What Makes a Nanobody Better Against Uroporphyrin-III C-Methyltransferase

The target, uroporphyrin-III C-methyltransferase from Novacetimonas (possibly one domain of it): MPDIKIKRVYDTPDPHDGVRILVDRLWPRGLHKSDVHMEYWLKDVAPSPELRRWFGHDPANWNMFQIRYRQELMHGNADLSRLMHLAGQQNVTLLYAAHNTQCNHALILQDFLRKTVAEQKMHG
The starting nanobody, like the target numbered sequentially along its chain: QVQLQESGGGLVQAGGSLRLSCAASGNISSDDVFGWYRQAPGKEREFVAGISSDGITEYADSVKGRFTISRDNAKNTVYLQMNSLKPEDTAVYYCAVPRLETRGKRELEMYWGQGTQVTVSS

In silico complex, binder last:
Amino acid sequence: MPDIKIKRVYDTPDPHDGVRILVDRLWPRGLHKSDVHMEYWLKDVAPSPELRRWFGHDPANWNMFQIRYRQELMHGNADLSRLMHLAGQQNVTLLYAAHNTQCNHALILQDFLRKTVAEQKMHG
Amino acid sequence: QVQLQESGGGLVQAGGSLRLSCAASGNISSDDVFGWYRQAPGKEREFVAGISSDGITEYADSVKGRFTISRDNAKNTVYLQMNSLKPEDTAVYYCAVPRLETRGKRELEMYWGQGTQVTVSS
Repeated sequence: MPDIKIKRVYDTPDPHDGVRILVDRLWPRGLHKSDVHMEYWLKDVAPSPELRRWFGHDPANWNMFQIRYRQELMHGNADLSRLMHLAGQQNVTLLYAAHNTQCNHALILQDFLRKTVAEQKMHG
Repeated sequence: QVQLQESGGGLVQAGGSLRLSCAASGNISSDDVFGWYRQAPGKEREFVAGISSDGITEYADSVKGRFTISRDNAKNTVYLQMNSLKPEDTAVYYCAVPRLETRGKRELEMYWGQGTQVTVSS
């Protein structure tokens, strides 16, 4: 199966990153587009604005945030369909800006994609 | 509006079990995610477990392997099966649901039940 990595958008690009995809709704602060090596910006795979504001990057809200975000992913959208297609065909790296590497949406998205792509390959 | 009514609390010896219920009524959405929270005296309210209509669950680390959340969509009822209870599980347990507030800003807000007391004696 192709590899699905996550990486902060500020970290140094690696030749092994494969397709680099920004998965934040908002553009990363402090970066020009010319400074960022990415092939796609898929805003709608990020949490809804309402969910992001409610979470507020507060660890106390992390558990309920995870449930709600997975539910948003289960409902699907065009950007998520595109991302699933890419991840099924080649290595991808999901780029995110959040400082907290332990409590961010890219972790949930990575897990969701790994499970969904594996399931699609088993059913054909 | 949504209304939440908890039941099933009580006094139990350490090592025992209890099953809490949360009956939800009113304007219930298929997208509702329900949670159990608890608050011990002098402590902040903390997350215990949550469940979506699709069966997506999460648990606090302190209860993993001992508590199981489930729901019956036909009855609009959420359950918390609590096994291997310890004195530190003593708290008021609250059922909760985040709902999108539409009267002003579009913000998620938590709606709470009244709570049910669980007391675990040593």
Everything reported here, structures and outcomes alike, comes from a model's prediction and not from an experiment.

Q: How should the p.Gly35Ser + p.Leu108Phe variant, changed in CDR1 and CDR3, rank in predicted binding against the template, the best design so far?

A: Far below it, by prediction, so the template stays. In the template, the binder's Gly35 only grazes the target's Met64, while Leu108 rests against the target's Leu51, Trp54 and Arg68. The model finds no reliable placement for the variant, so no new contacts can be read. One inference is that serine adds size and polarity where glycine leaves room, but the pair is not separated here.

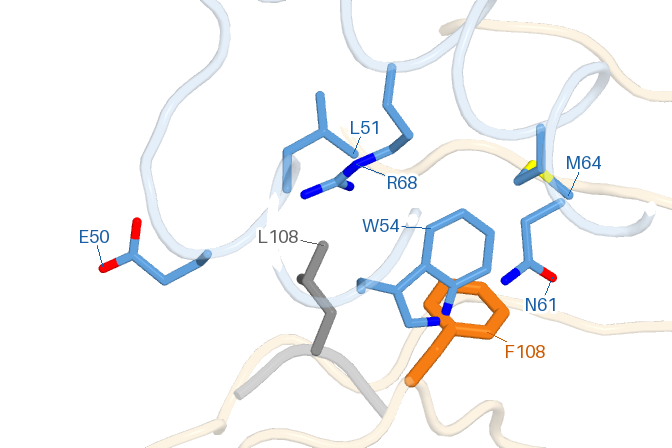
Close-up of p.Leu108Phe laid onto the earlier design's pose near the target's Glu50, Leu51, Trp54 and Arg68, with the old side chain gray, the new one orange and the target's residues blue. In every panel, a dashed line is a polar contact in that particular model; only those that persist from model to model count as bonds in the text.

Q: Is the p.Gly50Tyr + p.Glu58Leu + p.Leu108Ile variant, with two mutations in CDR2 and one in CDR3, predicted to improve on the template?

A: No, it is predicted to be a large step backward, and the template stays. Before the change, the binder's Gly50 lightly meets the target's Ile67, Glu58 lies against Gln66 and Ile67, and Leu108 covers Leu51, Trp54 and Arg68. Afterward the predicted placement is too uncertain to interpret. Tyrosine is far bulkier than glycine, which may be the trouble, though three mutations arrive together.

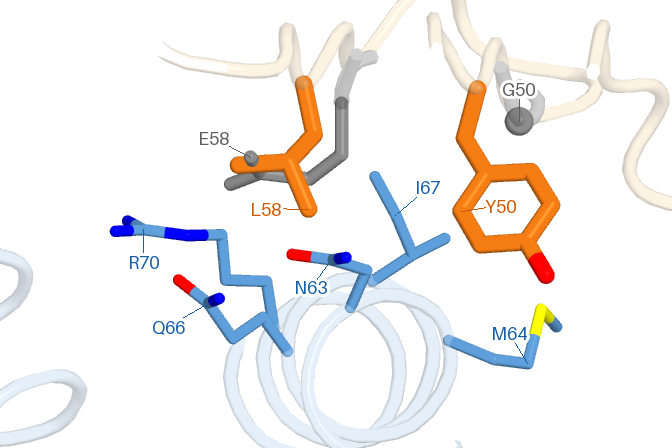
Close-up of p.Glu58Leu and p.Gly50Tyr near the target's Asn63, Met64, Gln66, Ile67 and Arg70.

Q: What happens to predicted affinity with p.Arg106Gly + p.Leu108Phe, both in CDR3?

A: Predicted affinity holds about steady, and the template is kept. The binder's Arg106 has a salt bridge with the target's Glu50 and a backbone hydrogen bond to Arg53; Gly106 keeps only faint contact with both. Phe108 holds Leu51, Trp54 and Arg68 and adds Glu50. Perhaps the larger aromatic ring offsets the lost charge pair. Phe108 is evidently tolerable in this setting.

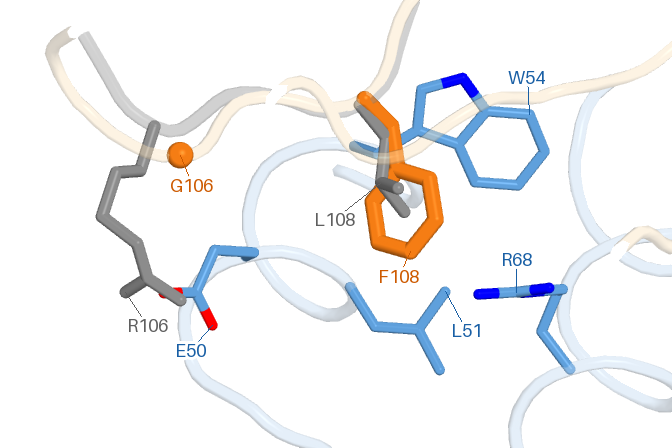
Close-up of p.Leu108Phe and p.Arg106Gly near the target's Glu50, Leu51, Trp54 and Arg68.

Q: Where does p.Phe34Tyr + p.Ile56Asp, one mutation in CDR1 and one in CDR2, rank against the template?

A: Above it, by prediction, and this variant becomes the new template. Residue 34 touches the target's Met64 only lightly before and after. At 56, isoleucine lies against Ile67 and Arg70; aspartate gives up Ile67 but forms a salt bridge with Arg70. The binder's unchanged Glu58 also gains a salt bridge with Arg70. Opposite charges plausibly help here, though the two mutations are not tested apart.

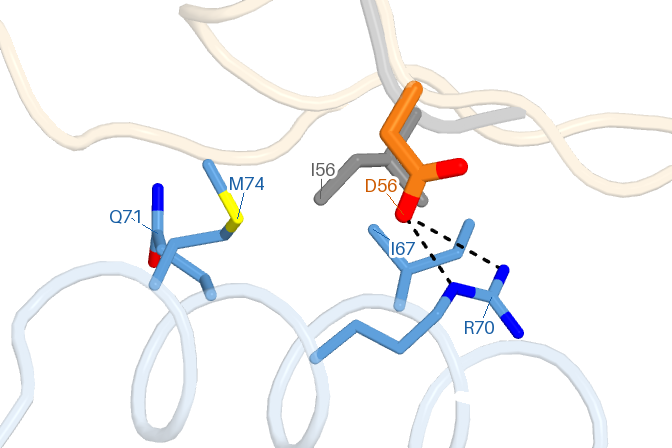
Close-up of p.Ile56Asp near the target's Ile67, Arg70, Gln71 and Met74.

Q: Is p.Gly50His + p.Leu100Phe + p.Leu108Lys, spanning CDR2 and CDR3, predicted to be an improvement on the template?

A: No, it is predicted to be much worse, and the template stays. The binder's Gly50 brushes the target's Ile67, Leu100 sits against Glu50, and Leu108 covers Glu50, Leu51 and Trp54. The variant has no dependable pose from which to read replacements. Lysine puts a charge where leucine meets the greasy Leu51 and Trp54, a possible cause, but the blame cannot be divided.

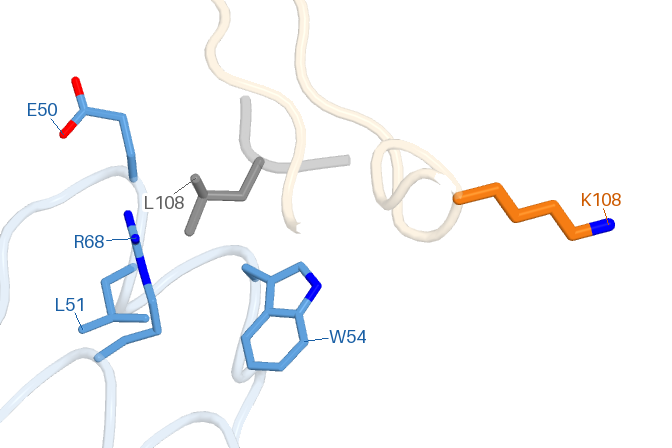
Close-up of p.Leu108Lys laid onto the earlier design's pose near the target's Glu50, Leu51, Trp54 and Arg68.

Q: How does predicted affinity change with p.Tyr34Phe + p.Asp56Ile + p.Arg99His, in CDR1, CDR2 and CDR3?

A: Predicted affinity rises, and this variant becomes the new template. Phe34 still only skims the target's Met64. Asp56 gives up its salt bridge with Arg70, while Ile56 settles against Ile67, Arg70 and Gln71. Residue 99 has no steady target contact either way. Two mutations restore the starting residues, so the template now differs from the starting design only by His99. The contacts do not explain how that residue would help.

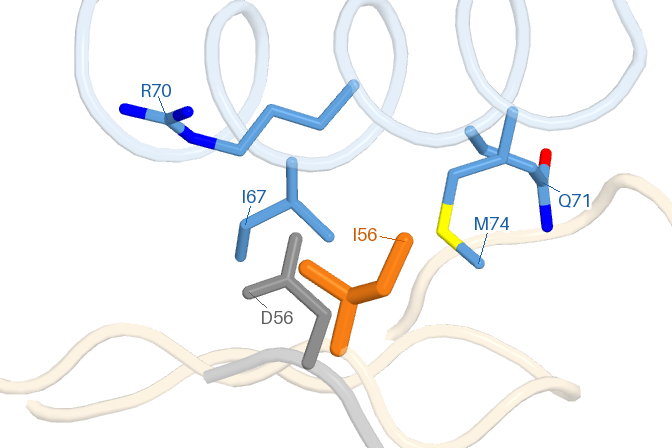
Close-up of p.Asp56Ile near the target's Ile67, Arg70, Gln71 and Met74.

Q: How should p.Phe34Leu + p.Ser52Lys + p.Leu108Ile, one mutation in each CDR, be ranked against the template?

A: Far below it, by prediction; the template is unchanged. The binder's Phe34 just reaches the target's Met64, Ser52 lightly meets Ile67 and Gln71, and Leu108 covers Glu50, Leu51, Trp54 and Arg68. With the mutations, the model cannot place the binder confidently. Lysine is longer than serine and charged, which may suit that spot poorly, but nothing isolates it.

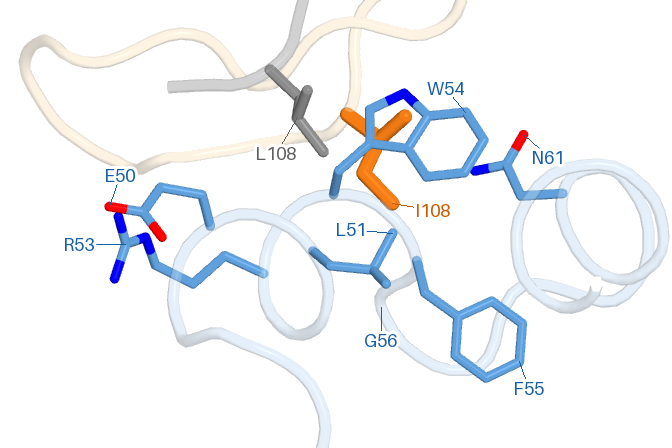
Close-up of p.Leu108Ile laid onto the earlier design's pose near the target's Glu50, Leu51, Trp54 and Asn61.

Q: Is p.Ser52Thr + p.Glu109His, in CDR2 and CDR3, predicted to be an improvement on the template?

A: No, a step backward is predicted, and the template stays. Thr52 makes fuller contact with the target's Gln71 than Ser52 does, and residue 109 has no steady contact before or after. Elsewhere, the binder's Ile56 loses Ile67 and Arg70. Threonine's extra bulk may disturb its neighborhood, so a local gain need not be a net gain.

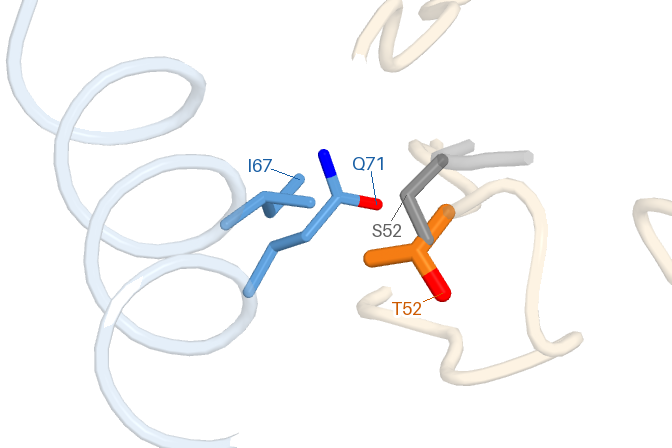
Close-up of p.Ser52Thr near the target's Ile67 and Gln71.

Q: What does p.Glu58Leu + p.Pro98Leu, in CDR2 and CDR3, do to predicted affinity?

A: Predicted affinity rises, and this variant becomes the new template. Glu58 rests on the target's Ile67 alone; Leu58 reaches Asn63, Gln66 and Ile67. Pro98 touches Trp54 and Met64 and has a backbone hydrogen bond to Arg68; Leu98 trades that bond for side-chain packing on all three. The binder's Met110 also gains Met64. Greasy side chains plausibly suit this surface, but the two mutations share the credit.

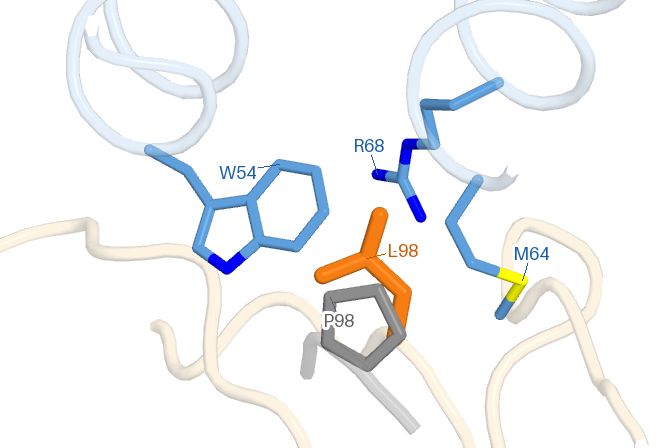
Close-up of p.Pro98Leu near the target's Trp54, Met64 and Arg68.

Q: Where does p.Asp31Lys + p.Ile51Val + p.Leu58Ile, one mutation in CDR1 and two in CDR2, rank against the template?

A: About level, by prediction, so the template is kept. Lys31 retains the backbone hydrogen bond to the target's Arg68, Val51 still just meets Ile67, and Ile58 covers the same Asn63, Gln66 and Ile67 as leucine. New hydrogen bonds to Gln71 appear from the binder's Ser30 and Asp54. Leucine and isoleucine are similar in size and greasiness, consistent with a near tie.

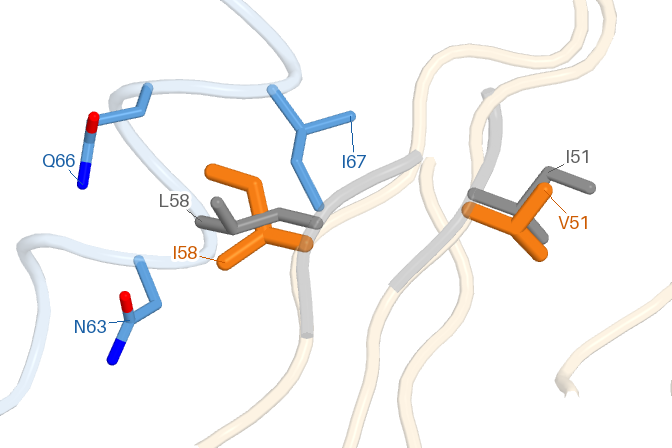
Close-up of p.Leu58Ile and p.Ile51Val near the target's Asn63, Gln66 and Ile67.

Q: Is p.Ile56Phe + p.Leu98Gly, in CDR2 and CDR3, predicted to improve on the template?

A: No, it is predicted to be worse, and the template stays. Phe56 keeps the target's Ile67 and Arg70 but loses Gln71. Leu98 covers Trp54, Met64 and Arg68, whereas Gly98 is left with a backbone hydrogen bond to Arg68. Glycine has no side chain to cover that greasy patch, a likely part of the loss, although Phe56 may contribute.

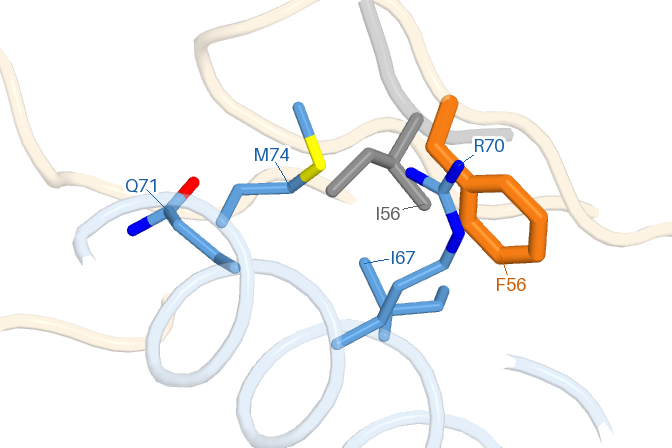
Close-up of p.Ile56Phe near the target's Ile67, Arg70, Gln71 and Met74.

Q: How does predicted affinity respond to p.Gly35Val + p.Arg106Lys, in CDR1 and CDR3?

A: Predicted affinity falls a long way, and the template stays. Lys106 keeps both the salt bridge with the target's Glu50 and the backbone hydrogen bond to Arg53. Val35 makes fuller contact with Met64 than glycine does, yet the whole pose shifts, and the binder's Tyr37 loses Met64 while Ile56 loses Ile67. Valine's added bulk may force the shift, though the pair is not separated.

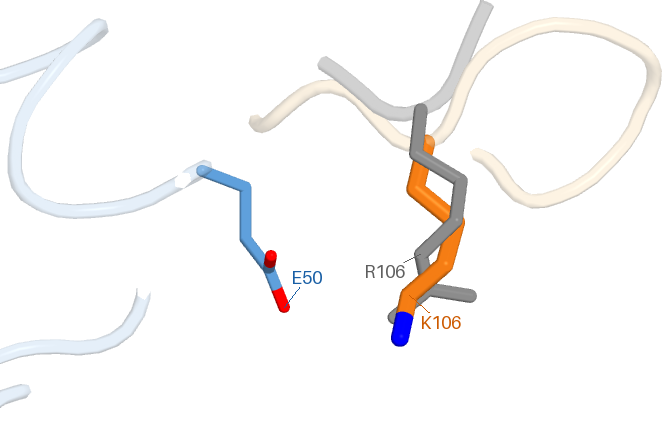
Close-up of p.Arg106Lys near the target's Glu50.

Q: How should p.Ser52Ala + p.Met110Gln, in CDR2 and CDR3, be ranked against the template?

A: Roughly level, by prediction; the template is kept. Ala52 has the same light contact with the target's Ile67 and Gln71 as serine. Met110 lies against Trp54 and Met64, while Gln110 keeps only Trp54, and the binder's Ile56 loses Ile67. Alanine is as small as serine, which may be why position 52 accepts it. The lost contacts have no clear cost here.

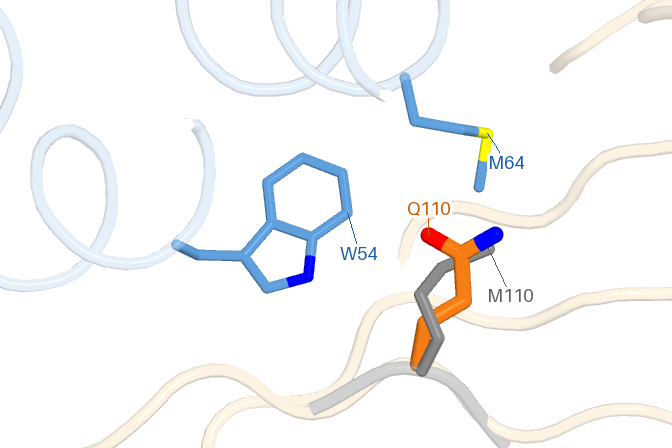
Close-up of p.Met110Gln near the target's Trp54 and Met64.

Q: Is p.Gly35Leu + p.Gly50Ser + p.Leu98Tyr, one mutation in each CDR, predicted to be an improvement on the template?

A: No, it is predicted to be far worse, and the template stays. The binder moves to a different pose. Leu35 now meets the target's Ala78, Ser50 hydrogen-bonds to Ser81, and Tyr98 contacts Ala78, Asp79 and Arg82 instead of Trp54, Met64 and Arg68. Larger side chains at the two glycines may spoil the original fit, but the three mutations cannot be told apart.

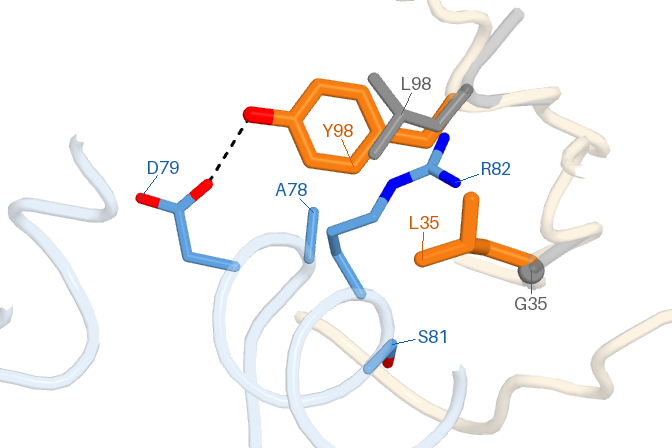
Close-up of p.Leu98Tyr and p.Gly35Leu near the target's Ala78, Asp79, Ser81 and Arg82, with the old binder laid onto the new pose.

Q: What is the effect on predicted affinity of p.Phe34Leu + p.Ile56Leu + p.Leu98Ile, again one mutation in each CDR?

A: Predicted affinity drops sharply, and the template stays. Beforehand, the binder's Phe34 grazes the target's Met64, Ile56 covers Ile67, Arg70 and Gln71, and Leu98 covers Trp54, Met64 and Arg68. No trustworthy pose follows. All three replacements are greasy, so greasiness alone is evidently not enough; side-chain shape may matter, but the contacts cannot show where.

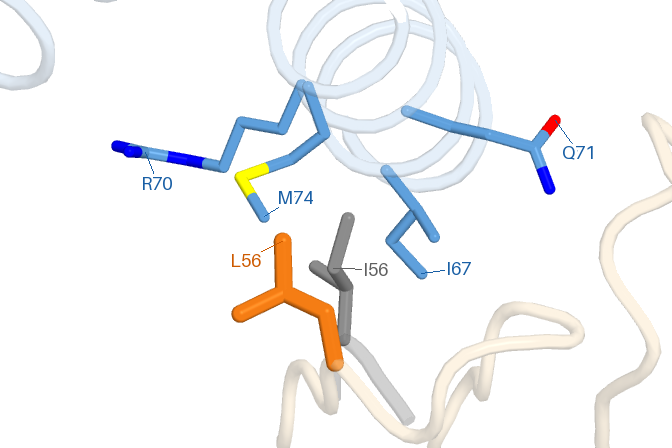
Close-up of p.Ile56Leu laid onto the earlier design's pose near the target's Ile67, Arg70, Gln71 and Met74.

Q: Where does p.Val33Ile + p.Ser52Asn + p.Leu98Gly, once more across the three CDRs, rank against the template?

A: Far below it, by prediction, and the template stands. The binder's Val33 covers the target's Met64, Ile67 and Arg68, Ser52 lightly meets Ile67 and Gln71, and Leu98 covers Trp54, Met64 and Arg68. The model offers no firm placement afterward. Losing leucine's side chain at 98 is a plausible contributor, but the other two mutations may matter as well.

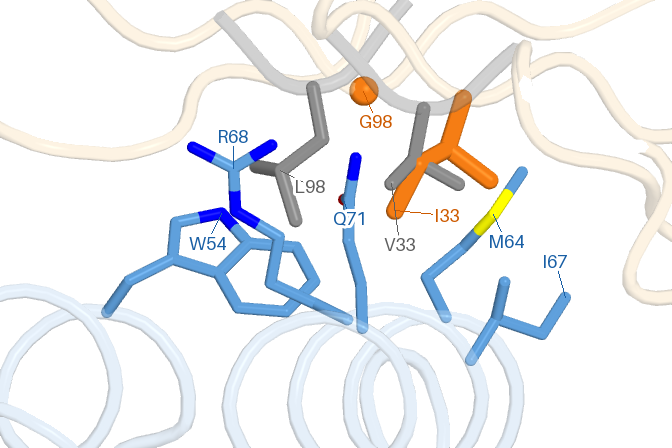
Close-up of p.Val33Ile and p.Leu98Gly near the target's Trp54, Met64, Ile67, Arg68 and Gln71.

The overall best is the variant that introduced Leu58 and Leu98; it also carries His99 and is predicted to rank far above the starting design: QVQLQESGGGLVQAGGSLRLSCAASGNISSDDVFGWYRQAPGKEREFVAGISSDGITLYADSVKGRFTISRDNAKNTVYLQMNSLKPEDTAVYYCAVLHLETRGKRELEMYWGQGTQVTVSS

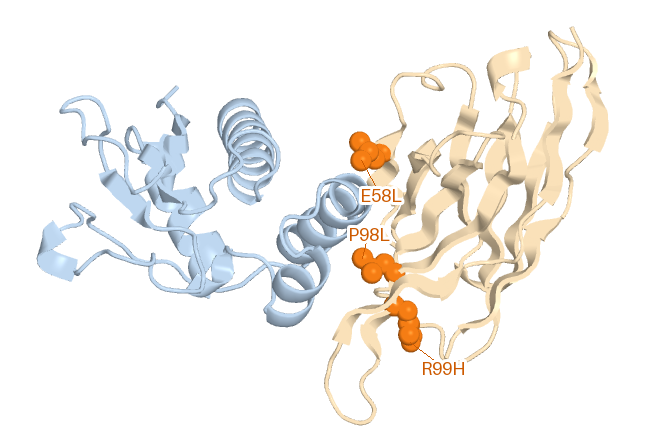
The whole final complex, with the target pale blue, the binder pale orange and the side chains that differ from the start shown as orange spheres.

What, then, does this target want from a binder? The predictions favor greasy side chains over its helical surface: Val33, Ile56, Leu58 and Leu98 around Trp54, Met64 and Ile67, with Leu108 against Leu51 and Trp54. Position 58 accepts leucine or isoleucine, and 108 tolerates phenylalanine in one pairing. At 56, aspartate can also work by pairing with Arg70. A positive charge at 106 suits Glu50, yet glycine there, alongside Phe108, ranks level, so that salt bridge looks helpful rather than essential.

The predictions also favor keeping Gly35 and Gly50, since every variant replacing either falls far behind, and keeping position 52 small, as serine or alanine. At 98, glycine, isoleucine and tyrosine appear only in losing variants. All these warnings come from mutations made together, so they are cautions, not proofs. His99 remains a predicted gain that its contacts do not explain.